# Changing a helical minibinder against 5-hydroxyisourate hydrolase

The binder covered a patch of 5-hydroxyisourate hydrolase from Orchesella cincta where strands, loops and a helix meet. This surface offered aromatic rings, small nonpolar side chains and exposed backbone, with charged groups among them.

Target sequence: MASNPLTSHVLDTATGKPAVGIPVTLSKFENDVWRQISRKWAFQDTANRLRWTGWKSDIIEEFTPSKYKLTFETLAYYEGRGEKTFYPYIDVIFEIERSEEHYHVPILLSAYGYSTYRGS

Starting binder, 69 residues: SKKIAELEEEIEELKFNIKQAKKHLKKYQAIGSPAAKRLAKEAKQDIKNKKKRLKEVKKELKEEIAANQ

Modelled complex:
Amino acid sequence: MASNPLTSHVLDTATGKPAVGIPVTLSKFENDVWRQISRKWAFQDTANRLRWTGWKSDIIEEFTPSKYKLTFETLAYYEGRGEKTFYPYIDVIFEIERSEEHYHVPILLSAYGYSTYRGS
Amino acid sequence: SKKIAELEEEIEELKFNIKQAKKHLKKYQAIGSPAAKRLAKEAKQDIKNKKKRLKEVKKELKEEIAANQ
Repeated sequence: MASNPLTSHVLDTATGKPAVGIPVTLSKFENDVWRQISRKWAFQDTANRLRWTGWKSDIIEEFTPSKYKLTFETLAYYEGRGEKTFYPYIDVIFEIERSEEHYHVPILLSAYGYSTYRGS
Repeated sequence: SKKIAELEEEIEELKFNIKQAKKHLKKYQAIGSPAAKRLAKEAKQDIKNKKKRLKEVKKELKEEIAANQ
């Protein structure tokens, strides 16, 4: 039973808190184009994580070995703080070979830098 | 039944997502920048679409329960 094959979160490194309300789009690379398969808003919960579960049949069928992209639309978040940012948005591109594994792909965000990694 | 449980789960998910979208709408309306205005418009449409789906799922649940009488 797949519960959470892909997760993410956005941590604001300047505040040490979740960057709530950032739109995040998951796209799959097919036929030389990126196809959007999901769009969610970053929110705070107990685990502070965005989840793309595989319990819906179309999500399960979509999450196959392929190239994927998470797009984080961070601009309005910084505008709400009266701050400039270097990034109009941030794309994180990764490739999944074993779709049965769990993948965590978060970002550690600041106005002029970010880092990402594969977690668990 | 399995179908009834699935419809009930979708209803709870829709309620949660509508609540989150309303929070995002208020946030982006307060910011008021061009990017925030686009996101507020998107959140309004998302709420509208999800409320419509919620009404449809509730009707489907009622019909499914009746079919099992």

On the binder's first helix, E9 lay against target W55, F16 against F43, H24 against W41, and I31 against E79 and G80. Binder K27 and Y28 hydrogen-bonded to the backbone of target V20 and G21, respectively, and Y28 also touched W41 and A76. In the binder's loop, S33 hydrogen-bonded to target E79. On its second helix, L39 met target P23 and W41, while E42 paired with R39.

All structures and binding outcomes here were predicted by computer, not measured. Each trial changed the template, meaning the best binder so far, and was compared with it.

## Trial 1: Y28L, I31G and N49E

Together, Y28L, I31G and N49E greatly reduced predicted binding, and the binder could not be placed reliably. Leucine lacks the hydroxyl with which Y28 could bond to the backbone of target G21, and glycine removed the side chain that had met target E79 and G80. Binder N49 had made no lasting contact. The first two changes were thus the likelier causes, though neither was isolated.

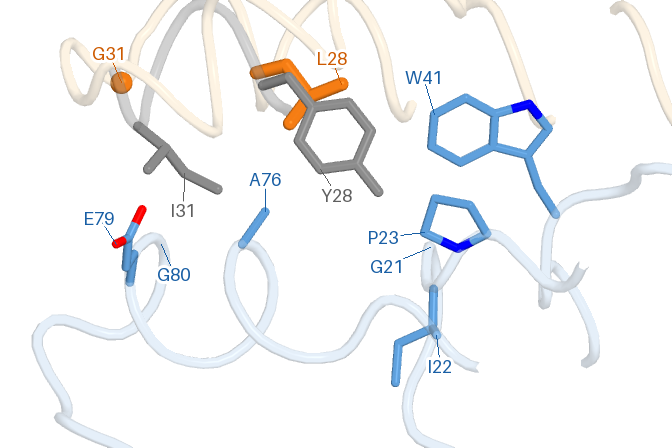
Y28L and I31G near target G21, W41, A76, E79 and G80, with old side chains in gray, new ones in orange and target residues in blue. Here and below, any dashes link polar atoms that lie close in one sampled model; the text counts only contacts that most of the models share.

## Trial 2: E13D

E13D left predicted binding essentially unchanged, and the template stayed. On the first helix, E13 had only grazed target K56, and the shorter aspartate found no steady partner. There was probably little to lose at this position.

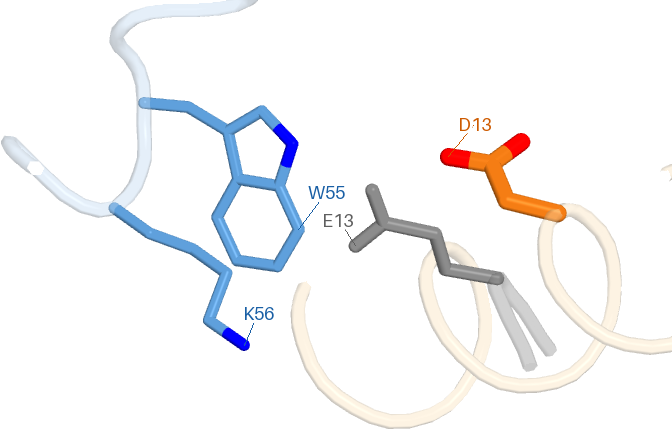
E13D beside target W55 and K56.

## Trial 3: A36F

Predicted binding was sharply reduced by A36F. This second-helix alanine had sat just within reach of target A76 and E79, and the variant had no dependable bound structure. A phenyl ring may have been too bulky for the gap.

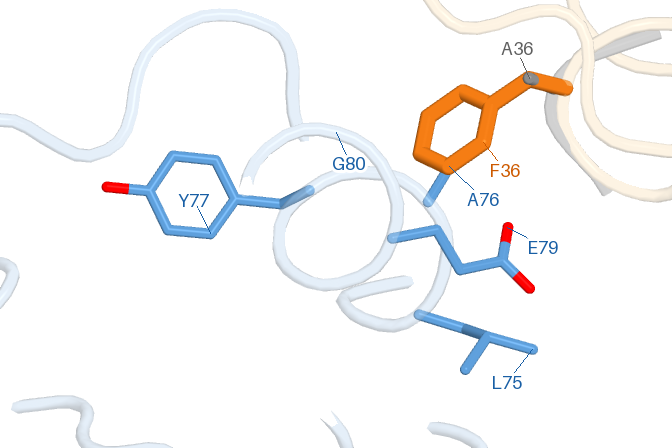
A36F laid onto the template's pose, near target L75, A76 and E79.

## Trial 4: E42L

E42L improved predicted binding. On the second helix, glutamate had both rested against target R39 and formed a salt bridge with it. Leucine gave up the bridge but kept the packing, plausibly because arginine's hydrocarbon stem suits a nonpolar neighbour. Elsewhere, binder A21, Y28 and A35 gained contact with target W41, P23 and L75, respectively. The variant became the template.

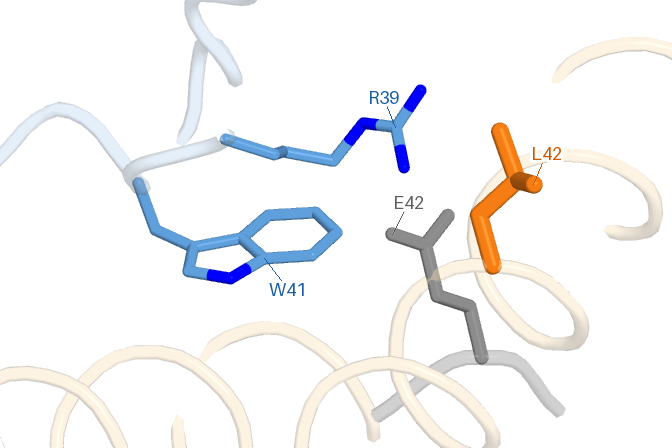
E42L beside target R39 and W41.

## Trial 5: L39Y

With L39Y, predicted binding was reduced. The second-helix leucine had lain against target P23 and E73. Tyrosine kept both, reached A76 and hydrogen-bonded to the backbone of E73 and L75, while binder Y28 lost target P23. The larger ring may have disturbed nearby packing, but the added contacts alone would not have suggested a loss.

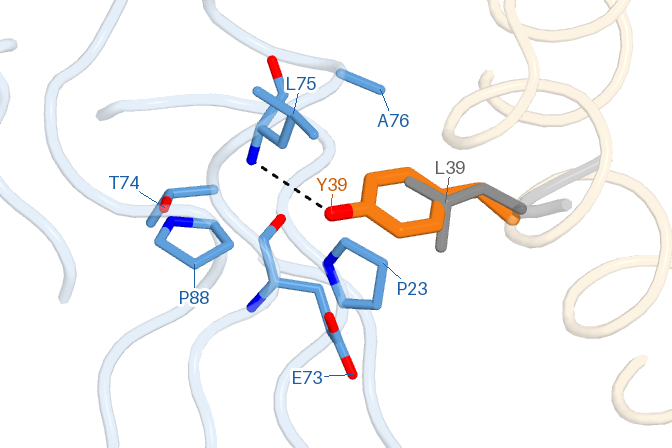
L39Y among target P23, E73, L75 and A76.

## Trial 6: E10G, F16Y and A43D

Combining E10G, F16Y and A43D reduced predicted binding by a wide margin, and the binder shifted on the target. Binder position 10 traded packing on target S57 for a glancing touch of K56, while Y16 still met target F43. Binder A43 had rested on target W41, whereas aspartate paired with R39 instead. Lost packing on the tryptophan, or glycine's tendency to weaken helices, could have contributed.

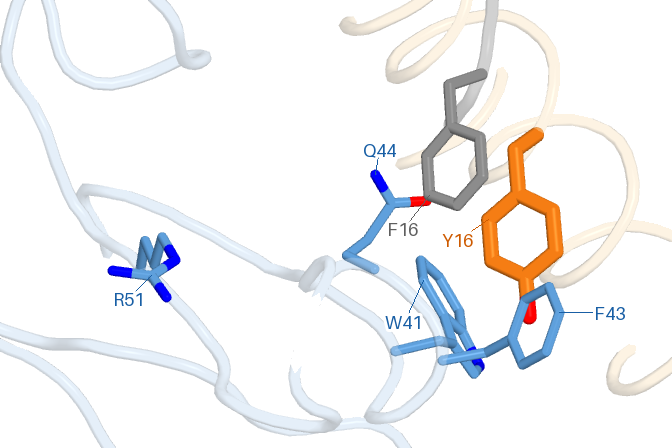
F16Y near target W41, F43, Q44 and R51.

## Trial 7: E9F, E10A and Y28R

E9F, E10A and Y28R strongly reduced predicted binding, leaving no trustworthy pose. In the template, binder E9 had formed a salt bridge with target K56, and E10 had touched S57. Binder Y28 had bonded to the backbone of target G21 amid P23, W41 and A76. Arginine probably suited that largely nonpolar setting poorly, although its effect could not be separated from the others.

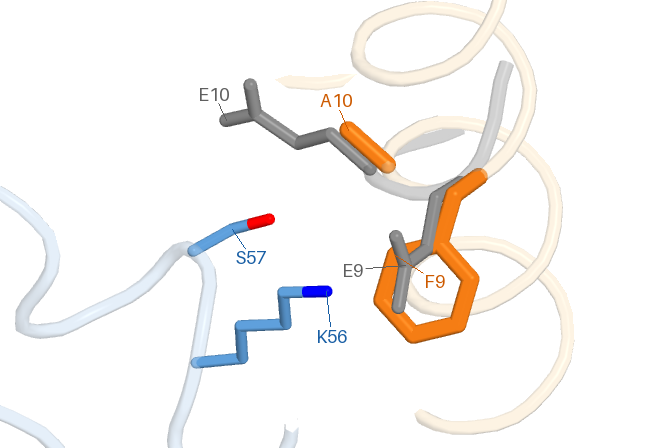
E9F and E10A laid onto the template's pose, beside target K56 and S57.

## Trial 8: A21L

Predicted binding was improved by A21L. Both side chains reached from the first helix to target W41, but leucine presumably covered more of the broad indole ring. Binder L39 gained target A76, and binder D46 formed a salt bridge with target R39. Binder E9 lost its bridge to target K56 and E10 left S57, while an unfavorable approach between binder E13 and target D58 disappeared. L21 joined L42 in the template.

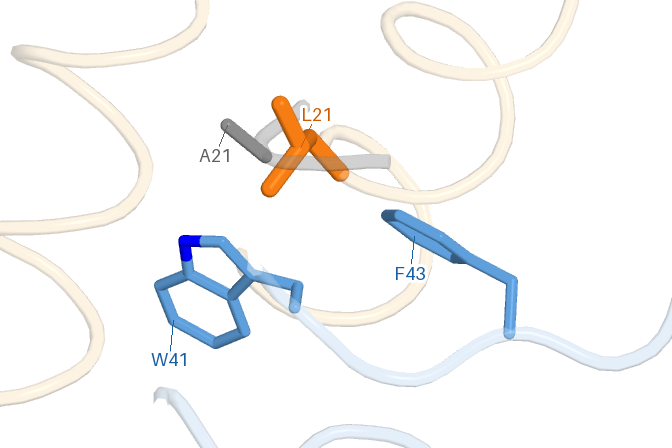
A21L beside target W41 and F43.

## Trial 9: D46E

D46E reduced predicted binding. From the second helix, aspartate had made a salt bridge with target R39 and a hydrogen bond to W41, whereas glutamate merely leaned on W41. Among other shifts, binder H24 moved from target W41 to F43, and binder R38 approached the similarly charged target R39. The extra methylene apparently put the same charge in a less useful place.

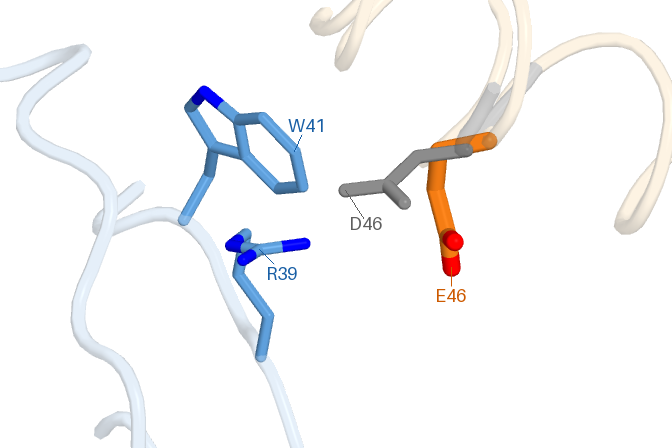
D46E beside target R39 and W41.

## Trial 10: E13D, Y28V and I31T

The set E13D, Y28V and I31T reduced predicted binding. Binder E13 by now paired with target R51, and aspartate preserved that bridge. Valine, however, lost the tyrosine's hold on target G21 and A76, and threonine lost the isoleucine's contact with G80. These shorter side chains near the end of the first helix seemed the likelier causes.

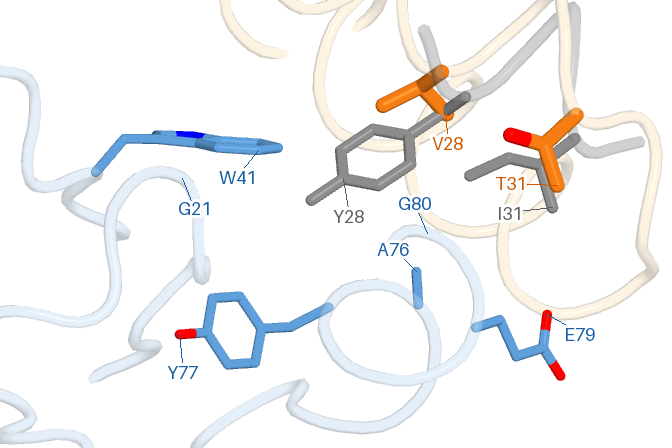
Y28V and I31T near target G21, A76 and G80.

## Trial 11: L42S

After L42S, predicted binding was reduced. Leucine had covered target R39 and W41, while serine offered only a hydrogen bond to R39. Binder D46 also lost its bridge to that arginine. As with the earlier glutamate, a polar interaction here appeared to be worth less than leucine's packing.

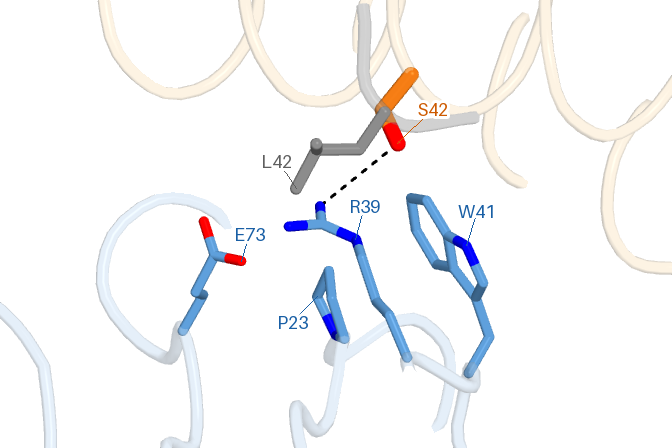
L42S among target P23, R39, W41 and E73.

## Trial 12: A36V, R38H and Q45W

Predicted binding was greatly reduced by A36V, R38H and Q45W, and no reliable complex emerged. Histidine, usually neutral, replaced an arginine that had formed a salt bridge with target E73. The other changes added bulk where the second helix had skimmed the target, near A76 and E79 for position 36 and near R39 for position 45. Lost charge and crowding were both plausible explanations.

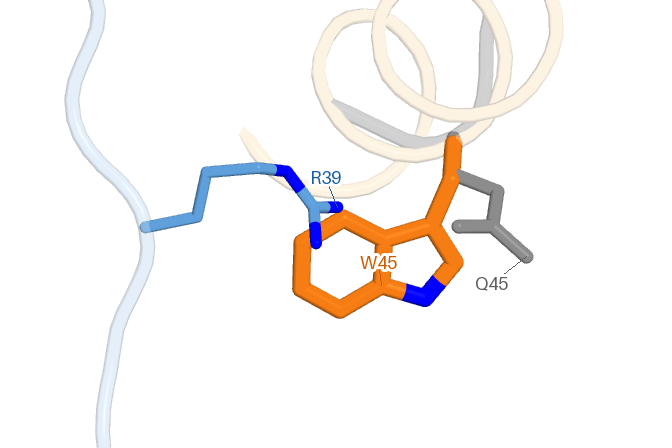
Q45W laid onto the template's pose, beside target R39.

## Trial 13: L21H, R38E and L39Y

L21H, R38E and L39Y together reduced predicted binding severely. Histidine still met target W41, though with a more polar surface. Reversing the charge at binder position 38 removed the bridge to target E73. Tyrosine again bonded to the target backbone, here from E73 through A76, but it had already been unfavorable alone. All three changes may have contributed.

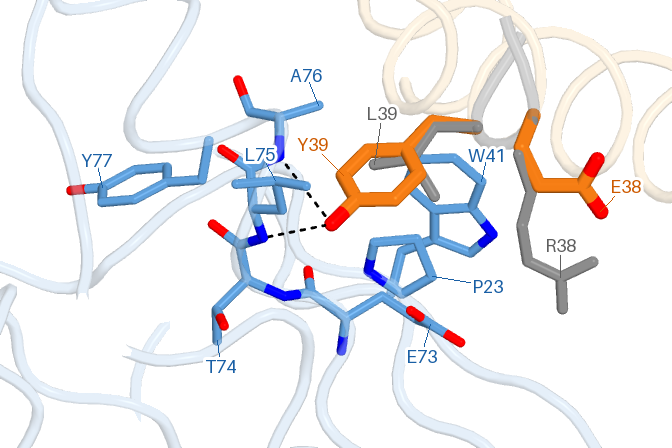
L39Y and R38E near target P23, W41 and E73 through Y77.

## Trial 14: D46K

D46K left predicted binding much reduced, with no convincing placement of the binder. Aspartate had engaged target R39 and W41. Lysine cannot accept a hydrogen bond from the indole when charged, and it would probably repel the arginine.

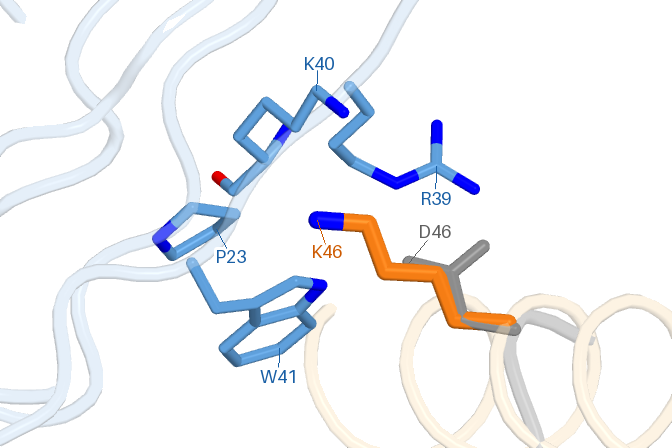
D46K laid onto the template's pose, near target R39, K40 and W41.

## Trial 15: L21T

Predicted binding was reduced with L21T. Threonine still touched target W41, as binder Y28 now did, but binder L39 lost target A76. Like alanine, threonine offers less nonpolar surface than leucine, suggesting that how well W41 was covered mattered more than simply reaching it.

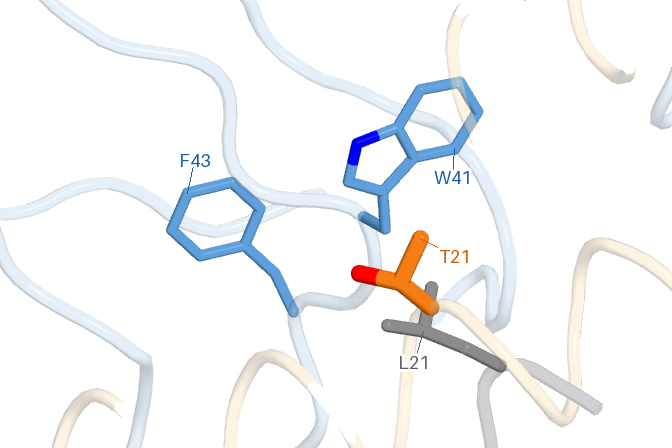
L21T beside target W41 and F43.

## Trial 16: K3R, N17E and H24F

K3R, N17E and H24F, all on the first helix, improved predicted binding. Position 3 had no steady target partner before or after. Glutamate settled against target F43, which asparagine had only brushed. Phenylalanine kept histidine's contacts with target V20, G21 and W41 and added F43. Fuller coverage of F43 may explain the gain, but no single change could be credited. All three entered the template.

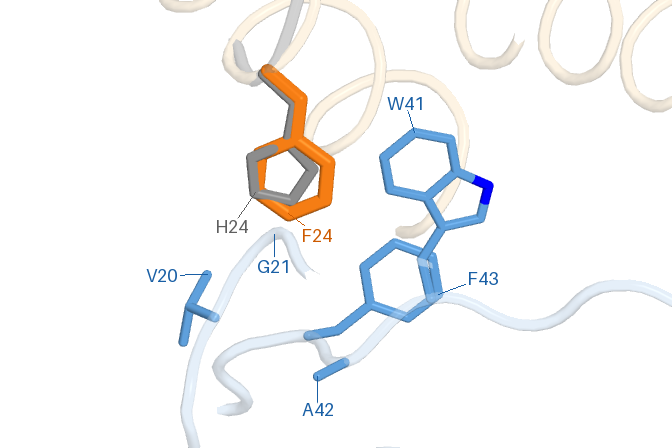
H24F among target V20, G21, W41 and F43.

## Trial 17: F24L

With F24L, predicted binding was about the same, and the template kept F24. Leucine lost target V20 but retained G21, W41 and F43, suggesting that a sizeable nonpolar side chain could serve here without being aromatic.

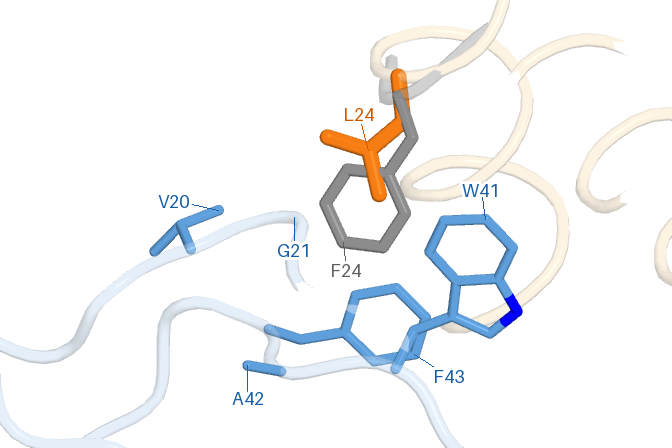
F24L among target V20, G21, W41 and F43.

## Trial 18: I31G, L42V and A43Q

I31G, L42V and A43Q reduced predicted binding steeply. Glycine lost the contact with target G80, while valine still met R39 and W41, and glutamine still met W41. Binder L39 lost target E73, and new contacts from binder E17 to target K40 and from A35 to A76 did not compensate. Thinner packing or a larger polar group beside W41 may have been responsible, but the trial did not distinguish them.

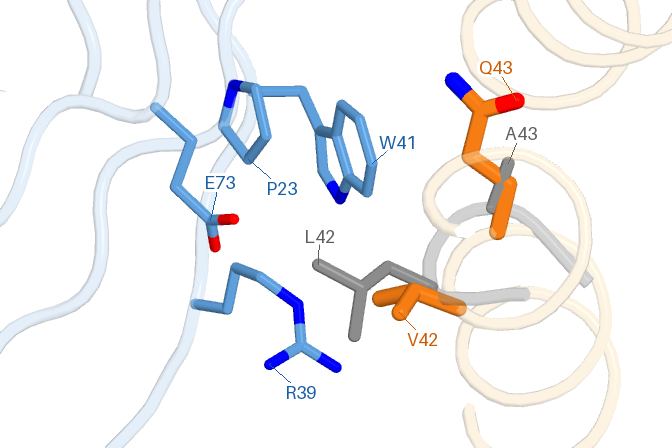
L42V and A43Q near target P23, R39, W41 and E73.

## The resulting design

The best design came from trial 16 and carried K3R, N17E, A21L, H24F and E42L. Its predicted binding was greatly improved over the start, and its interface was modelled with confidence.

Final sequence: SKRIAELEEEIEELKFEIKQLKKFLKKYQAIGSPAAKRLAKLAKQDIKNKKKRLKEVKKELKEEIAANQ

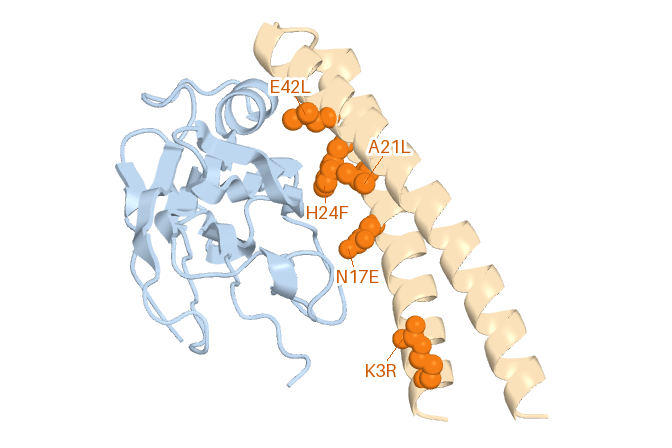
The whole final complex, with the target in pale blue, the binder in pale orange and side chains that differ from the start as orange spheres.

## What this target wants from a binder

The predictions favored nonpolar cover around target W41, most clearly from leucines at binder positions 21 and 42, with A43 alongside. Phenylalanine or leucine at position 24 spanned target W41 and F43, and binder F16, E17 and Q20 also lay against F43. Leucine was preferred to tyrosine at position 39, over target P23, E73 and A76.

Among polar contacts, the clearest preference was for aspartate at binder position 46, facing target R39 and W41, where both length and charge appeared to matter. The best design also kept binder R38 paired with target E73, S33 bonded to E79, Y28 bonded to the G21 backbone and I31 against G80. The evidence for these was weaker, since Y28, I31 and R38 were changed only in combinations and S33 never was.

The predictions argued against a bulky ring at position 36, small or polar replacements for the leucines at 21 and 42, and a longer or positive side chain at 46. They did not reliably reward new hydrogen bonds or salt bridges when existing packing was lost along the way.